Sequence variants of an antibody Fv against a DUF211 domain-containing protein

A helical tyrosine supplied the only aromatic side chain at the site examined on this DUF211 domain-containing protein. All structures and binding outcomes described here were predicted by computation, and none came from an experiment.

Target sequence: MVNQLIHIKRMVIDALKPRETTILDLSKALCLIKGVDEVETTVTEVDVKTETIKLIIKGRDINYEDIVKIMQENSAVIRSVDEINVSKASEETDSLE

Starting Fv: VH: QVQLQESGPGLVKPSETLSLTCTVSGFSVSDYNLHWVRQAPGKGLEWLGVILAGGGTDYNTPFTSRLTISVDTSKNQFSLKLSSVTAADTAVYYCARLDVFPDNHWGQGTLVTVSS VL: EIVLTQSPDFQSVTPKEKVTITCRASQSVFSVLHWYQQKPDQSPKLLIKHATELESGIPSRFSGSGSGTDFTLTINSLEAEDAATYYCQQSLVVPYTFGQGTKLEIK

Predicted complex (target, then binder):
């Protein structure tokens, strides 16, 4: 039996953040998540107290729960998940024991 | 100990503004995203909106023209104002921290009746 | 916005039976779905977070399963105190949304 894992490789997220939270700090926090390799953050709309941002998150095995947690810790909310890319991976098991 | 408690008038006349305050203890209103949810009698739960920890709001679409959520950090309170109310706005109103990590907290709710 | 549809709307149940309640999302919420219990004149009480994680202090007869669009709350060996209305809720995206509720009554 072959174990197959489905990994999230890329996510595109539309979100709202406070203006005081910088895109640099948020992007660094997201990029430190295990399984995330790159974060690209674009400000798409600016309001008095908030900014709307587009996040492109790429990695080997992205955990969406960790993304939600980091967004929450930075006072951001997700408005939509616009794109997702997943892929299969095969796992070989050693024949010994 | 984390607590949230709603307060305000229980009766509001049609066309007037419903105004509620949530007083919190055990945390600062400036540190968490804070939400209002309501429940009409015999009905389900309806999310109204959020105020972000740094300020700024996002409202559920039906309420964008009538709803204002604000914070008073000096009193450790946040508030809801809903203008131009009708009988359809009769509900139990809850303030809440809806993030499930580290934990989830609701006020006990307060009934607001819109009636002449 | 993400619509959550629960089934059934209402169920009359005998104590000690197994109860299942389903929640279907109009689009994937991954596992960012939570279950609440609400008794009359009380605020909602979180039971299960992120589809499967039992909240501290909740009896182990409650469990959750599913991911994506299809979720299940299970009560193994129903007790009289479990008579309540149950809601699923997603917090992946704003506006947060709730299912319409499932009312459980004891026969």
């Amino acid at each position: 039996m072959v174990n197959q894992l489905i990994h999230i490789k890329r996510m595109v997220i539309d979100a709202l953040k406070p203006r005081e939270t910088t895109i640099l700090d948020l992007s660094k926090a997201l990029c430190l998540i295990k399984g995330v390799d790159e974060v690209e953050t674009t400000v798409t709309e600016v309001d008095v107290k908030t900014e709307t941002i587009k996040l492109i998150i790429k990695g080997r095995d992205i955990n969406y729960e960790d993304i939600v947690k980091i967004m929450q810790e930075n006072s951001a909310v997700i408005r939509s998940v616009d794109e997702i890319n997943v892929s299969k991976a095969s796992e070989e098991t050693d024949s010994l024991e | 100990q984390v607590q949230l408690q709603e307060s305000g008038p229980g009766l509001v006349k049609p066309s007037e503004t419903l105004s509620l305050t949530c007083t919190v203890s055990g945390f600062s209103v400036s540190d968490y995203n804070l939400h209002w949810v309501r429940q009409a009698p015999g009905k389900g739960l309806e999310w109204l909106g959020v105020i972000l920890a740094g300020g700024g709001t996002d409202y559920n679409t039906p309420f964008t023209s009538r709803l204002t959520i604000s914070v008073d950090t000096s009193k450790n309170q946040f508030s809801l104002k809903l203008s131009s109310v009708t009988a359809a706005d009769t509900a139990v109103y809850y303030c809440a921290r809806l993030d499930v990590f580290p934990d989830n907290h609701w006020g006990q709710g307060t009934l607001v009746t819109v009636s002449s | 916005e993400i619509v959550l549809t629960q089934s059934p709307d209402f169920q009359s149940v005998t104590p000690k039976e197994k109860v299942t309640i389903t929640c279907r999302a109009s689009q994937s919420v991954f596992s960012v779905l939570h279950w609440y219990q609400q008794k009359p004149d009380q605020s909602p009480k979180l039971l299960i977070k992120h589809a499967t994680e039992l909240e501290s202090g909740i009896p182990s007869r409650f469990s959750g399963s599913g991911s994506g669009t299809d979720f299940t709350l299970t009560i193994n060996s129903l007790e009289a105190e479990d008579a309540a209305t149950y809601y699923c809720q997603q917090s992946l995206v704003v506006p947060y949304t709730f299912g319409q509720g499932t009312k459980l009554e004891i026969k």

Binder residues are marked HC (heavy chain) or LC (light chain), and unmarked residues belong to the target. Numbering is sequential along each chain and follows no antibody scheme. Initially, CDR-L1 lay against the tyrosine, Tyr64, CDR-L3 ran along the strand from Val77 to Val81, and CDR-H2 covered Leu16 to Pro18. Each round altered the best sequence so far, termed the working design.

Round 1. LC V93E replaced a CDR-L3 valine that rested against Ile78, Arg79 and Ser80. Predicted binding moved sharply downward, and the mutation was dropped. The glutamate kept these contacts and added a hydrogen bond to the Val81 backbone, which probably could not repay the cost of partly burying a charge.

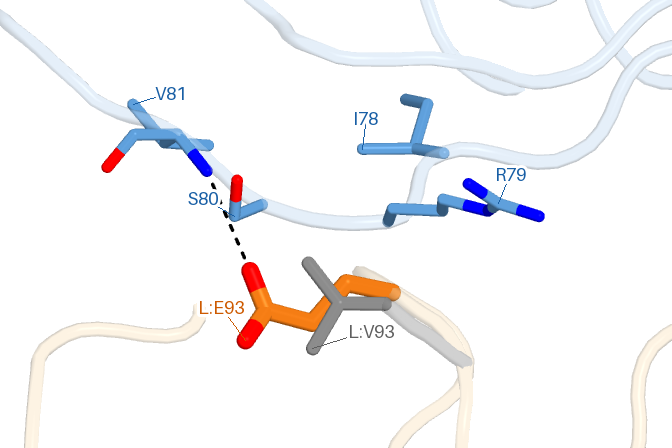
LC V93E is shown with the old side chain in gray, the new one in orange, and target residues Ile78, Arg79, Ser80 and Val81 in blue. Each close-up shows one of several predicted models, with close polar atoms joined by dashes; the text goes by what most predictions agree on, which may be fewer bonds.

Round 2. HC G56M changed a CDR-H2 glycine that grazed Lys49 and Thr50, while LC V32A shortened a CDR-L1 valine lying against Tyr64 and Val68. By the model's reckoning, the variant was a far weaker binder than the working design, and it was discarded. No reliable bound structure emerged. Crowding by methionine or loss of valine packing could have been responsible, but neither mutation was tried alone.

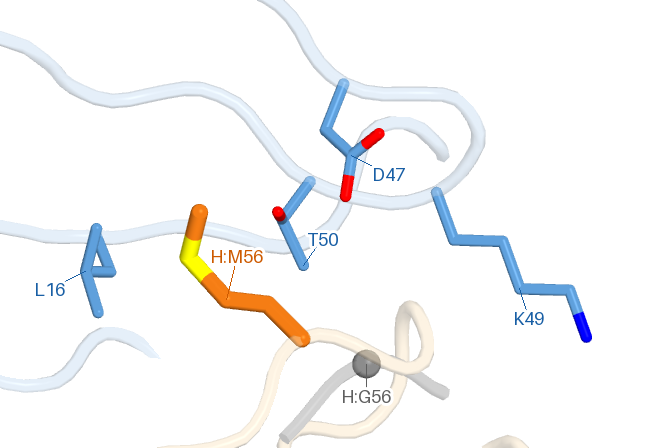
HC G56M is shown with target residues Leu16, Asp47, Lys49 and Thr50.

Round 3. HC F101H exchanged a CDR-H3 phenylalanine that only brushed Gln72. The variant's affinity was estimated to be close to that of the working design, which was retained. Histidine made the same marginal contact, suggesting that neither ring contributed much in this setting.

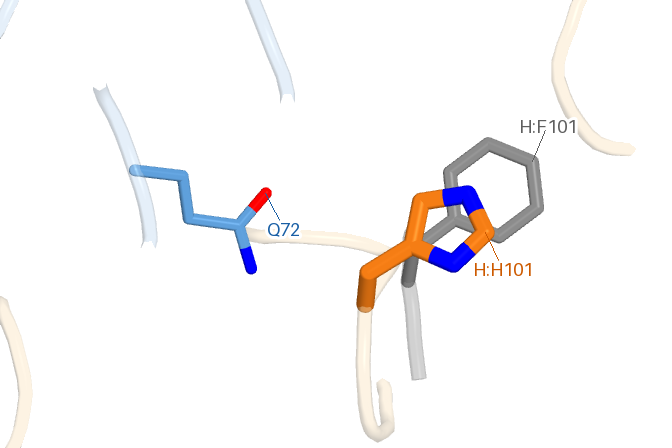
HC F101H is shown beside target residue Gln72.

Round 4. HC F101A removed the same ring from the fringe of Gln72. Predicted binding showed no clear movement, so phenylalanine stayed. Alanine formed a hydrogen bond to Gln72 through its backbone, and a large side chain appeared dispensable at this stage.

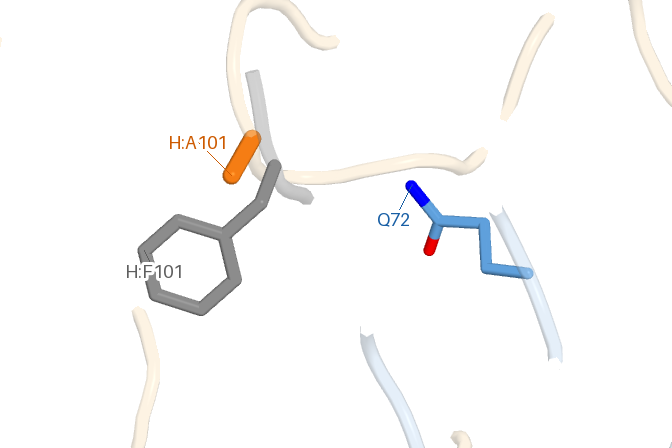
HC F101A is shown beside target residue Gln72.

Round 5. HC D58Y replaced a CDR-H2 aspartate that touched Leu16 and formed a salt bridge with Arg79. The model rated the variant about as good a binder as the working design, and it was not adopted. Tyrosine lay against both Leu16 and Arg79, so added packing may have offset the lost charge pairing.

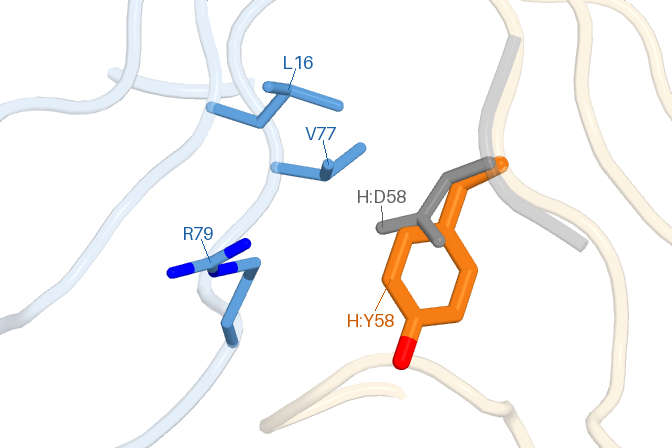
HC D58Y is shown with target residues Leu16, Val77 and Arg79.

Round 6. LC V94S altered a CDR-L3 valine that contacted Val77 and Arg79 and shared a backbone-to-backbone hydrogen bond with Ile78. Affinity was estimated to be far lower than that of the working design, and valine was kept. Serine preserved the backbone bond but not the packing. The salt bridge from HC Asp58 to Arg79 and the contact of LC Val93 with Ile78 also disappeared, suggesting that the nonpolar side chain had helped to organize its surroundings.

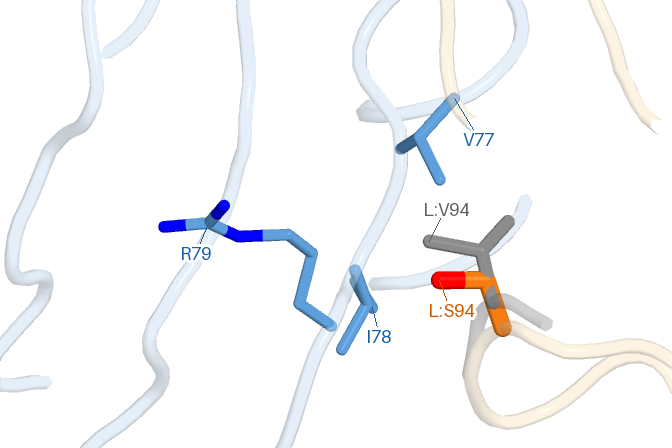
LC V94S is shown with target residues Val77, Ile78 and Arg79.

Round 7. HC N104T changed a CDR-H3 asparagine that had no persistent contact with the target. Predicted binding moved upward, and the mutation entered the working design. Threonine made no lasting contact either, so the interface offered no explanation, although an effect on loop shape was possible.

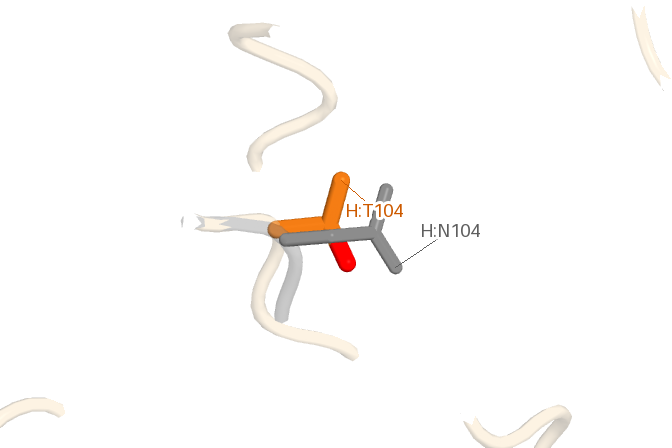
HC N104T is shown with no target residue near enough to be drawn.

Round 8. LC V93T and LC V94M together replaced the CDR-L3 valines that covered Val77 to Ser80. By the model's reckoning, this variant bound far more weakly than the working design, and both mutations were dropped. The Fv could not be placed on the target with confidence. Added polarity at the first position or added length at the second may have spoiled the fit along the strand.

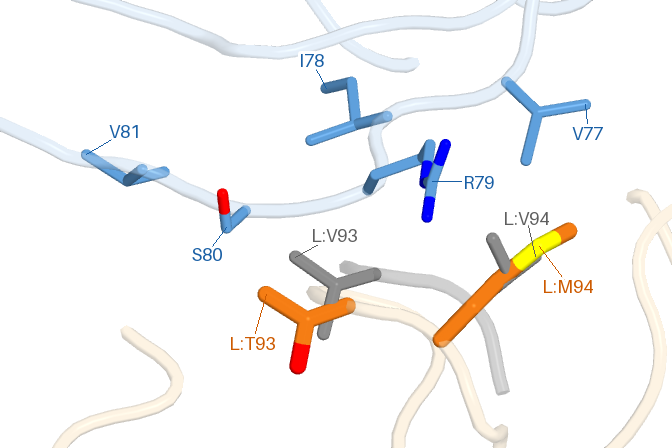
LC V93T and LC V94M are shown with target residues Val77 to Val81.

Round 9. HC D58I put a branched, nonpolar side chain in place of the CDR-H2 aspartate that met Leu16 and paired with Arg79. Estimated affinity was lower than that of the working design, which stood unchanged. Isoleucine contacted Leu16 and Val77 but not Arg79. Since tyrosine had kept an Arg79 contact and was tolerated, losing the arginine altogether seemed more costly than losing the charge.

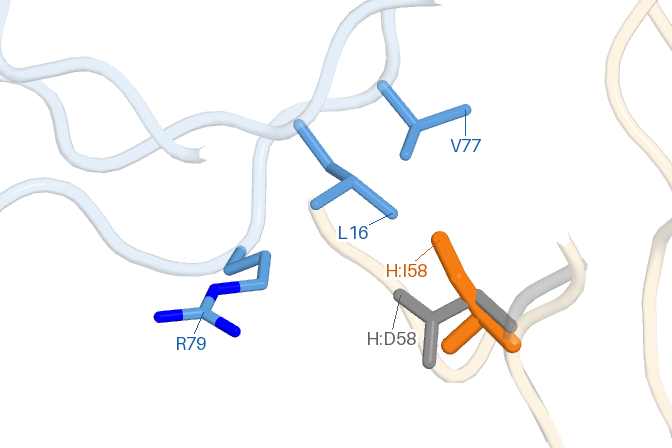
HC D58I is shown with target residues Leu16, Val77 and Arg79.

Round 10. LC H50K replaced a CDR-L2 histidine resting on Glu65, and LC V94F enlarged the CDR-L3 valine that engaged Val77, Ile78 and Arg79. Predicted binding went steeply downward, and the pair was rejected. The modelled complex was too uncertain for contacts to be assigned. A ring too bulky for the strand would fit the other losses involving LC Val94, but the lysine could also have contributed.

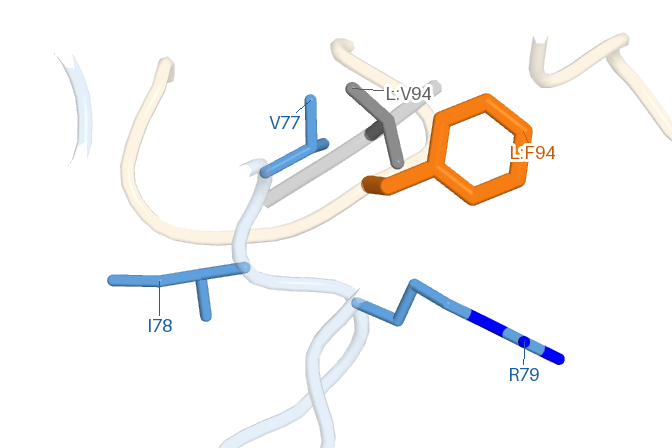
LC V94F is shown with target residues Val77, Ile78 and Arg79.

Round 11. HC D58L replaced the CDR-H2 aspartate beside Leu16 and Arg79, and LC L92K replaced a CDR-L3 leucine that by then only skimmed Val68, Ile78 and Val81. The model judged the variant a stronger binder than the working design, and both mutations were carried forward. HC Leu58 packed against Leu16, Val77 and Arg79, while LC Lys92 lay against Tyr64 and Val81 and hydrogen-bonded to Tyr64 through its backbone. LC Ser31 switched from Tyr64 to Glu65, and HC Asn33 gained a hydrogen bond to the Ser75 backbone. Broader packing was a plausible cause, though neither mutation could be credited separately.

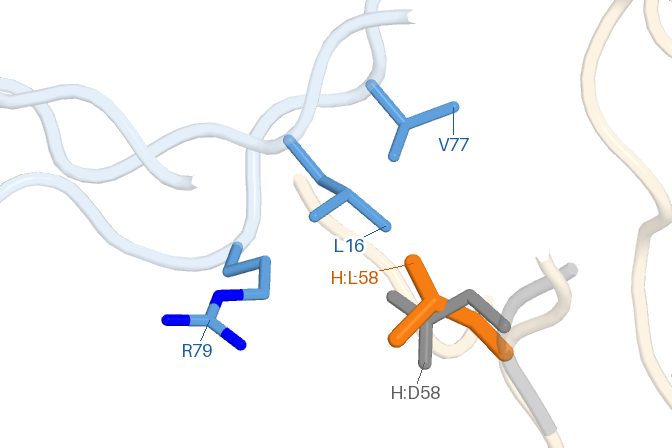
HC D58L is shown with target residues Leu16, Val77 and Arg79.

Round 12. HC D31N changed a CDR-H1 aspartate in faint contact with Ser75, and HC G56N changed the CDR-H2 glycine bordering Lys49 and Thr50. Affinity was estimated to be far below that of the working design, and neither was kept. The backbone of HC Asn31 hydrogen-bonded to Ser75, and HC Asn56 packed against and bonded to Thr50, but HC Leu52 lost Lys17 and Pro18. Together with round 2, this suggested that CDR-H2 needed glycine to sit closely, although both rounds included another mutation.

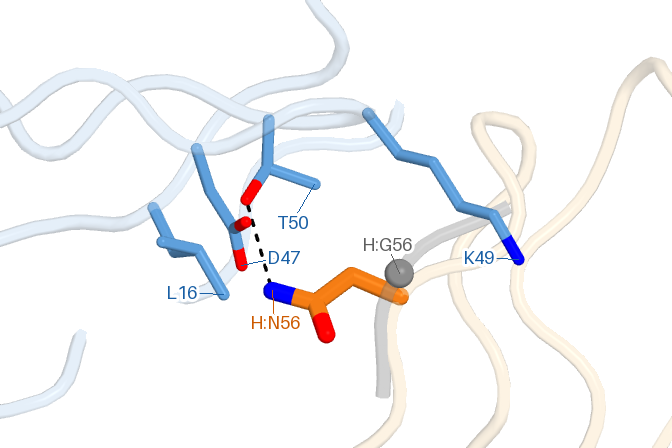
HC G56N is shown with target residues Leu16, Asp47, Lys49 and Thr50.

Round 13. LC S31T added a methyl group to the CDR-L1 serine that held Glu65 through packing and through backbone and side-chain hydrogen bonds. Predicted binding stayed about level, and serine remained. Threonine kept only the side-chain bond. The backbones of HC Val100 and HC Phe101 gained bonds to Gln72, but HC Leu58 lost Val77 and LC Glu53 approached the like-charged Glu65, so gains and losses may have cancelled.

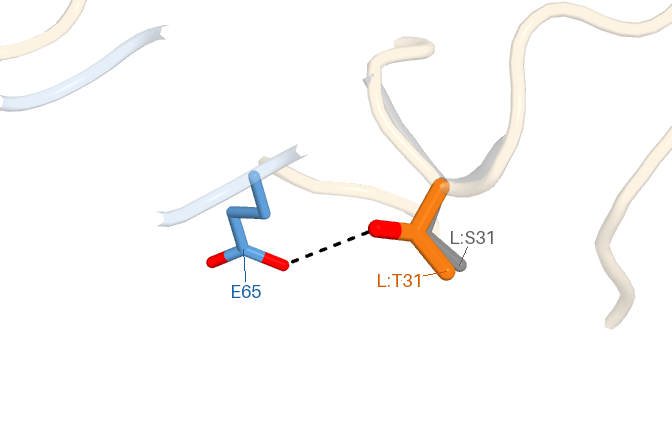
LC S31T is shown beside target residue Glu65.

Round 14. HC V100T introduced a hydroxyl at a CDR-H3 valine that scarcely reached Gln72. By the model's reckoning, the variant bound more strongly than the working design, which it replaced. Threonine hydrogen-bonded to Gln72 through both side chain and backbone, and the HC Phe101 backbone joined in, although HC Leu58 lost Val77. The hydroxyl probably gave the glutamine amide a partner with little change in size.

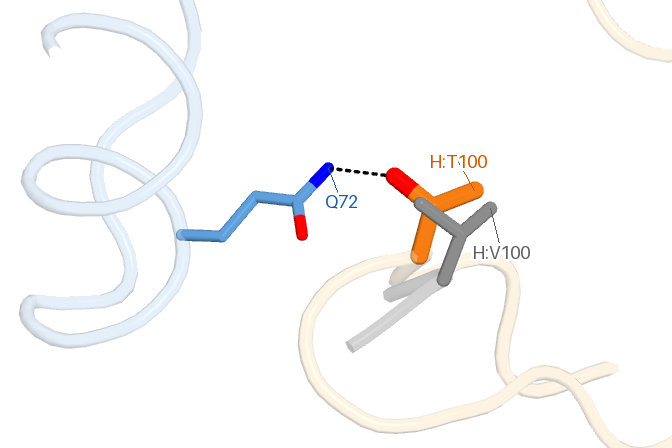
HC V100T is shown beside target residue Gln72.

Round 15. LC S31T was repeated with HC Thr100 present, again replacing the serine bonded to Glu65. Estimated affinity was close to that of the working design, which was left as it was. Threonine again kept only the side-chain bond. HC Phe101 and LC His50 gained contact with Glu65 as LC Val32 lost it, and LC Glu53 again came near that acid. The methyl group appeared to redistribute contacts without net benefit.

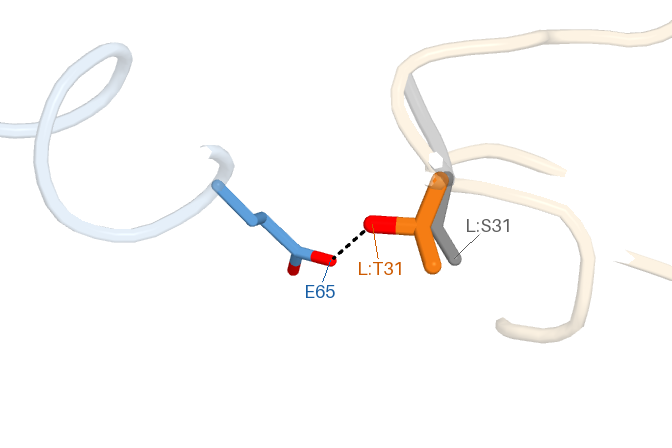
LC S31T is shown with target residue Glu65.

Round 16. HC N33Y enlarged a CDR-H1 asparagine that lay against Ser75 and hydrogen-bonded to its backbone. Predicted binding fell sharply, and asparagine was retained. Tyrosine touched Gln72, Ser75 and Val77, but the hydrogen bond vanished and the Fv shifted on the target. HC Asp99 lost its packing against Gln72 and HC Thr100 its bonds to it, suggesting that the ring had displaced CDR-H3.

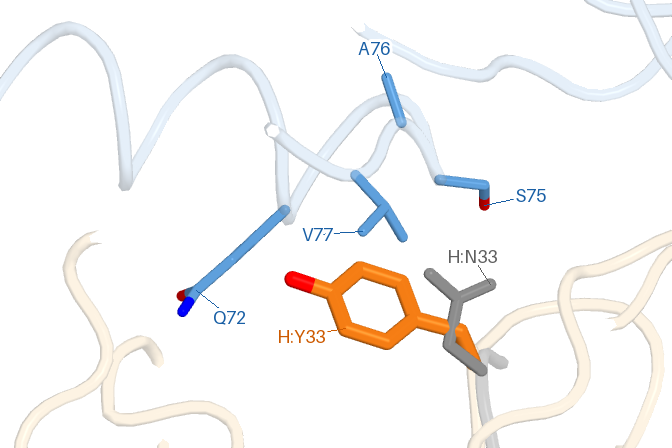
HC N33Y is shown with target residues Gln72, Ser75, Ala76 and Val77.

The best design overall was that of round 14, which carried HC D58L, HC V100T, HC N104T and LC L92K. It was predicted to bind far better than the starting Fv, and its interface was modelled with confidence.

Final Fv: VH: QVQLQESGPGLVKPSETLSLTCTVSGFSVSDYNLHWVRQAPGKGLEWLGVILAGGGTLYNTPFTSRLTISVDTSKNQFSLKLSSVTAADTAVYYCARLDTFPDTHWGQGTLVTVSS VL: EIVLTQSPDFQSVTPKEKVTITCRASQSVFSVLHWYQQKPDQSPKLLIKHATELESGIPSRFSGSGSGTDFTLTINSLEAEDAATYYCQQSKVVPYTFGQGTKLEIK

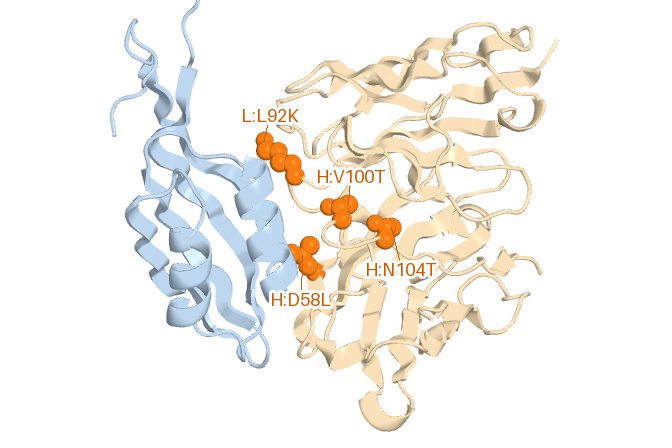
The whole final complex is shown with the target in pale blue, the binder in pale orange and the side chains that differ from the start as orange spheres.

Along the target strand, the predictions favored compact nonpolar side chains at LC Val93 and LC Val94, with a backbone bond from the latter to Ile78. Around Tyr64, the favored design placed the long side chain of LC Lys92, the small nonpolar LC Val32 and the aromatic LC Phe30, with a serine or threonine at LC position 31 facing Glu65. HC Leu52 covered Leu16 to Pro18, though it, like LC Phe30, was never varied. HC position 58 accepted either charge pairing or packing where contact with Arg79 survived. Near Gln72 and Ser75, the predictions favored small hydrogen-bonding residues, HC Thr100 and HC Asn33, with HC Thr104 apparently helping indirectly. They argued against an acid at LC position 93, serine at LC position 94 and a bulky ring at HC position 33. Less certainly, because the evidence came from paired mutations, they also argued against enlarging LC Val94 or replacing HC Gly56.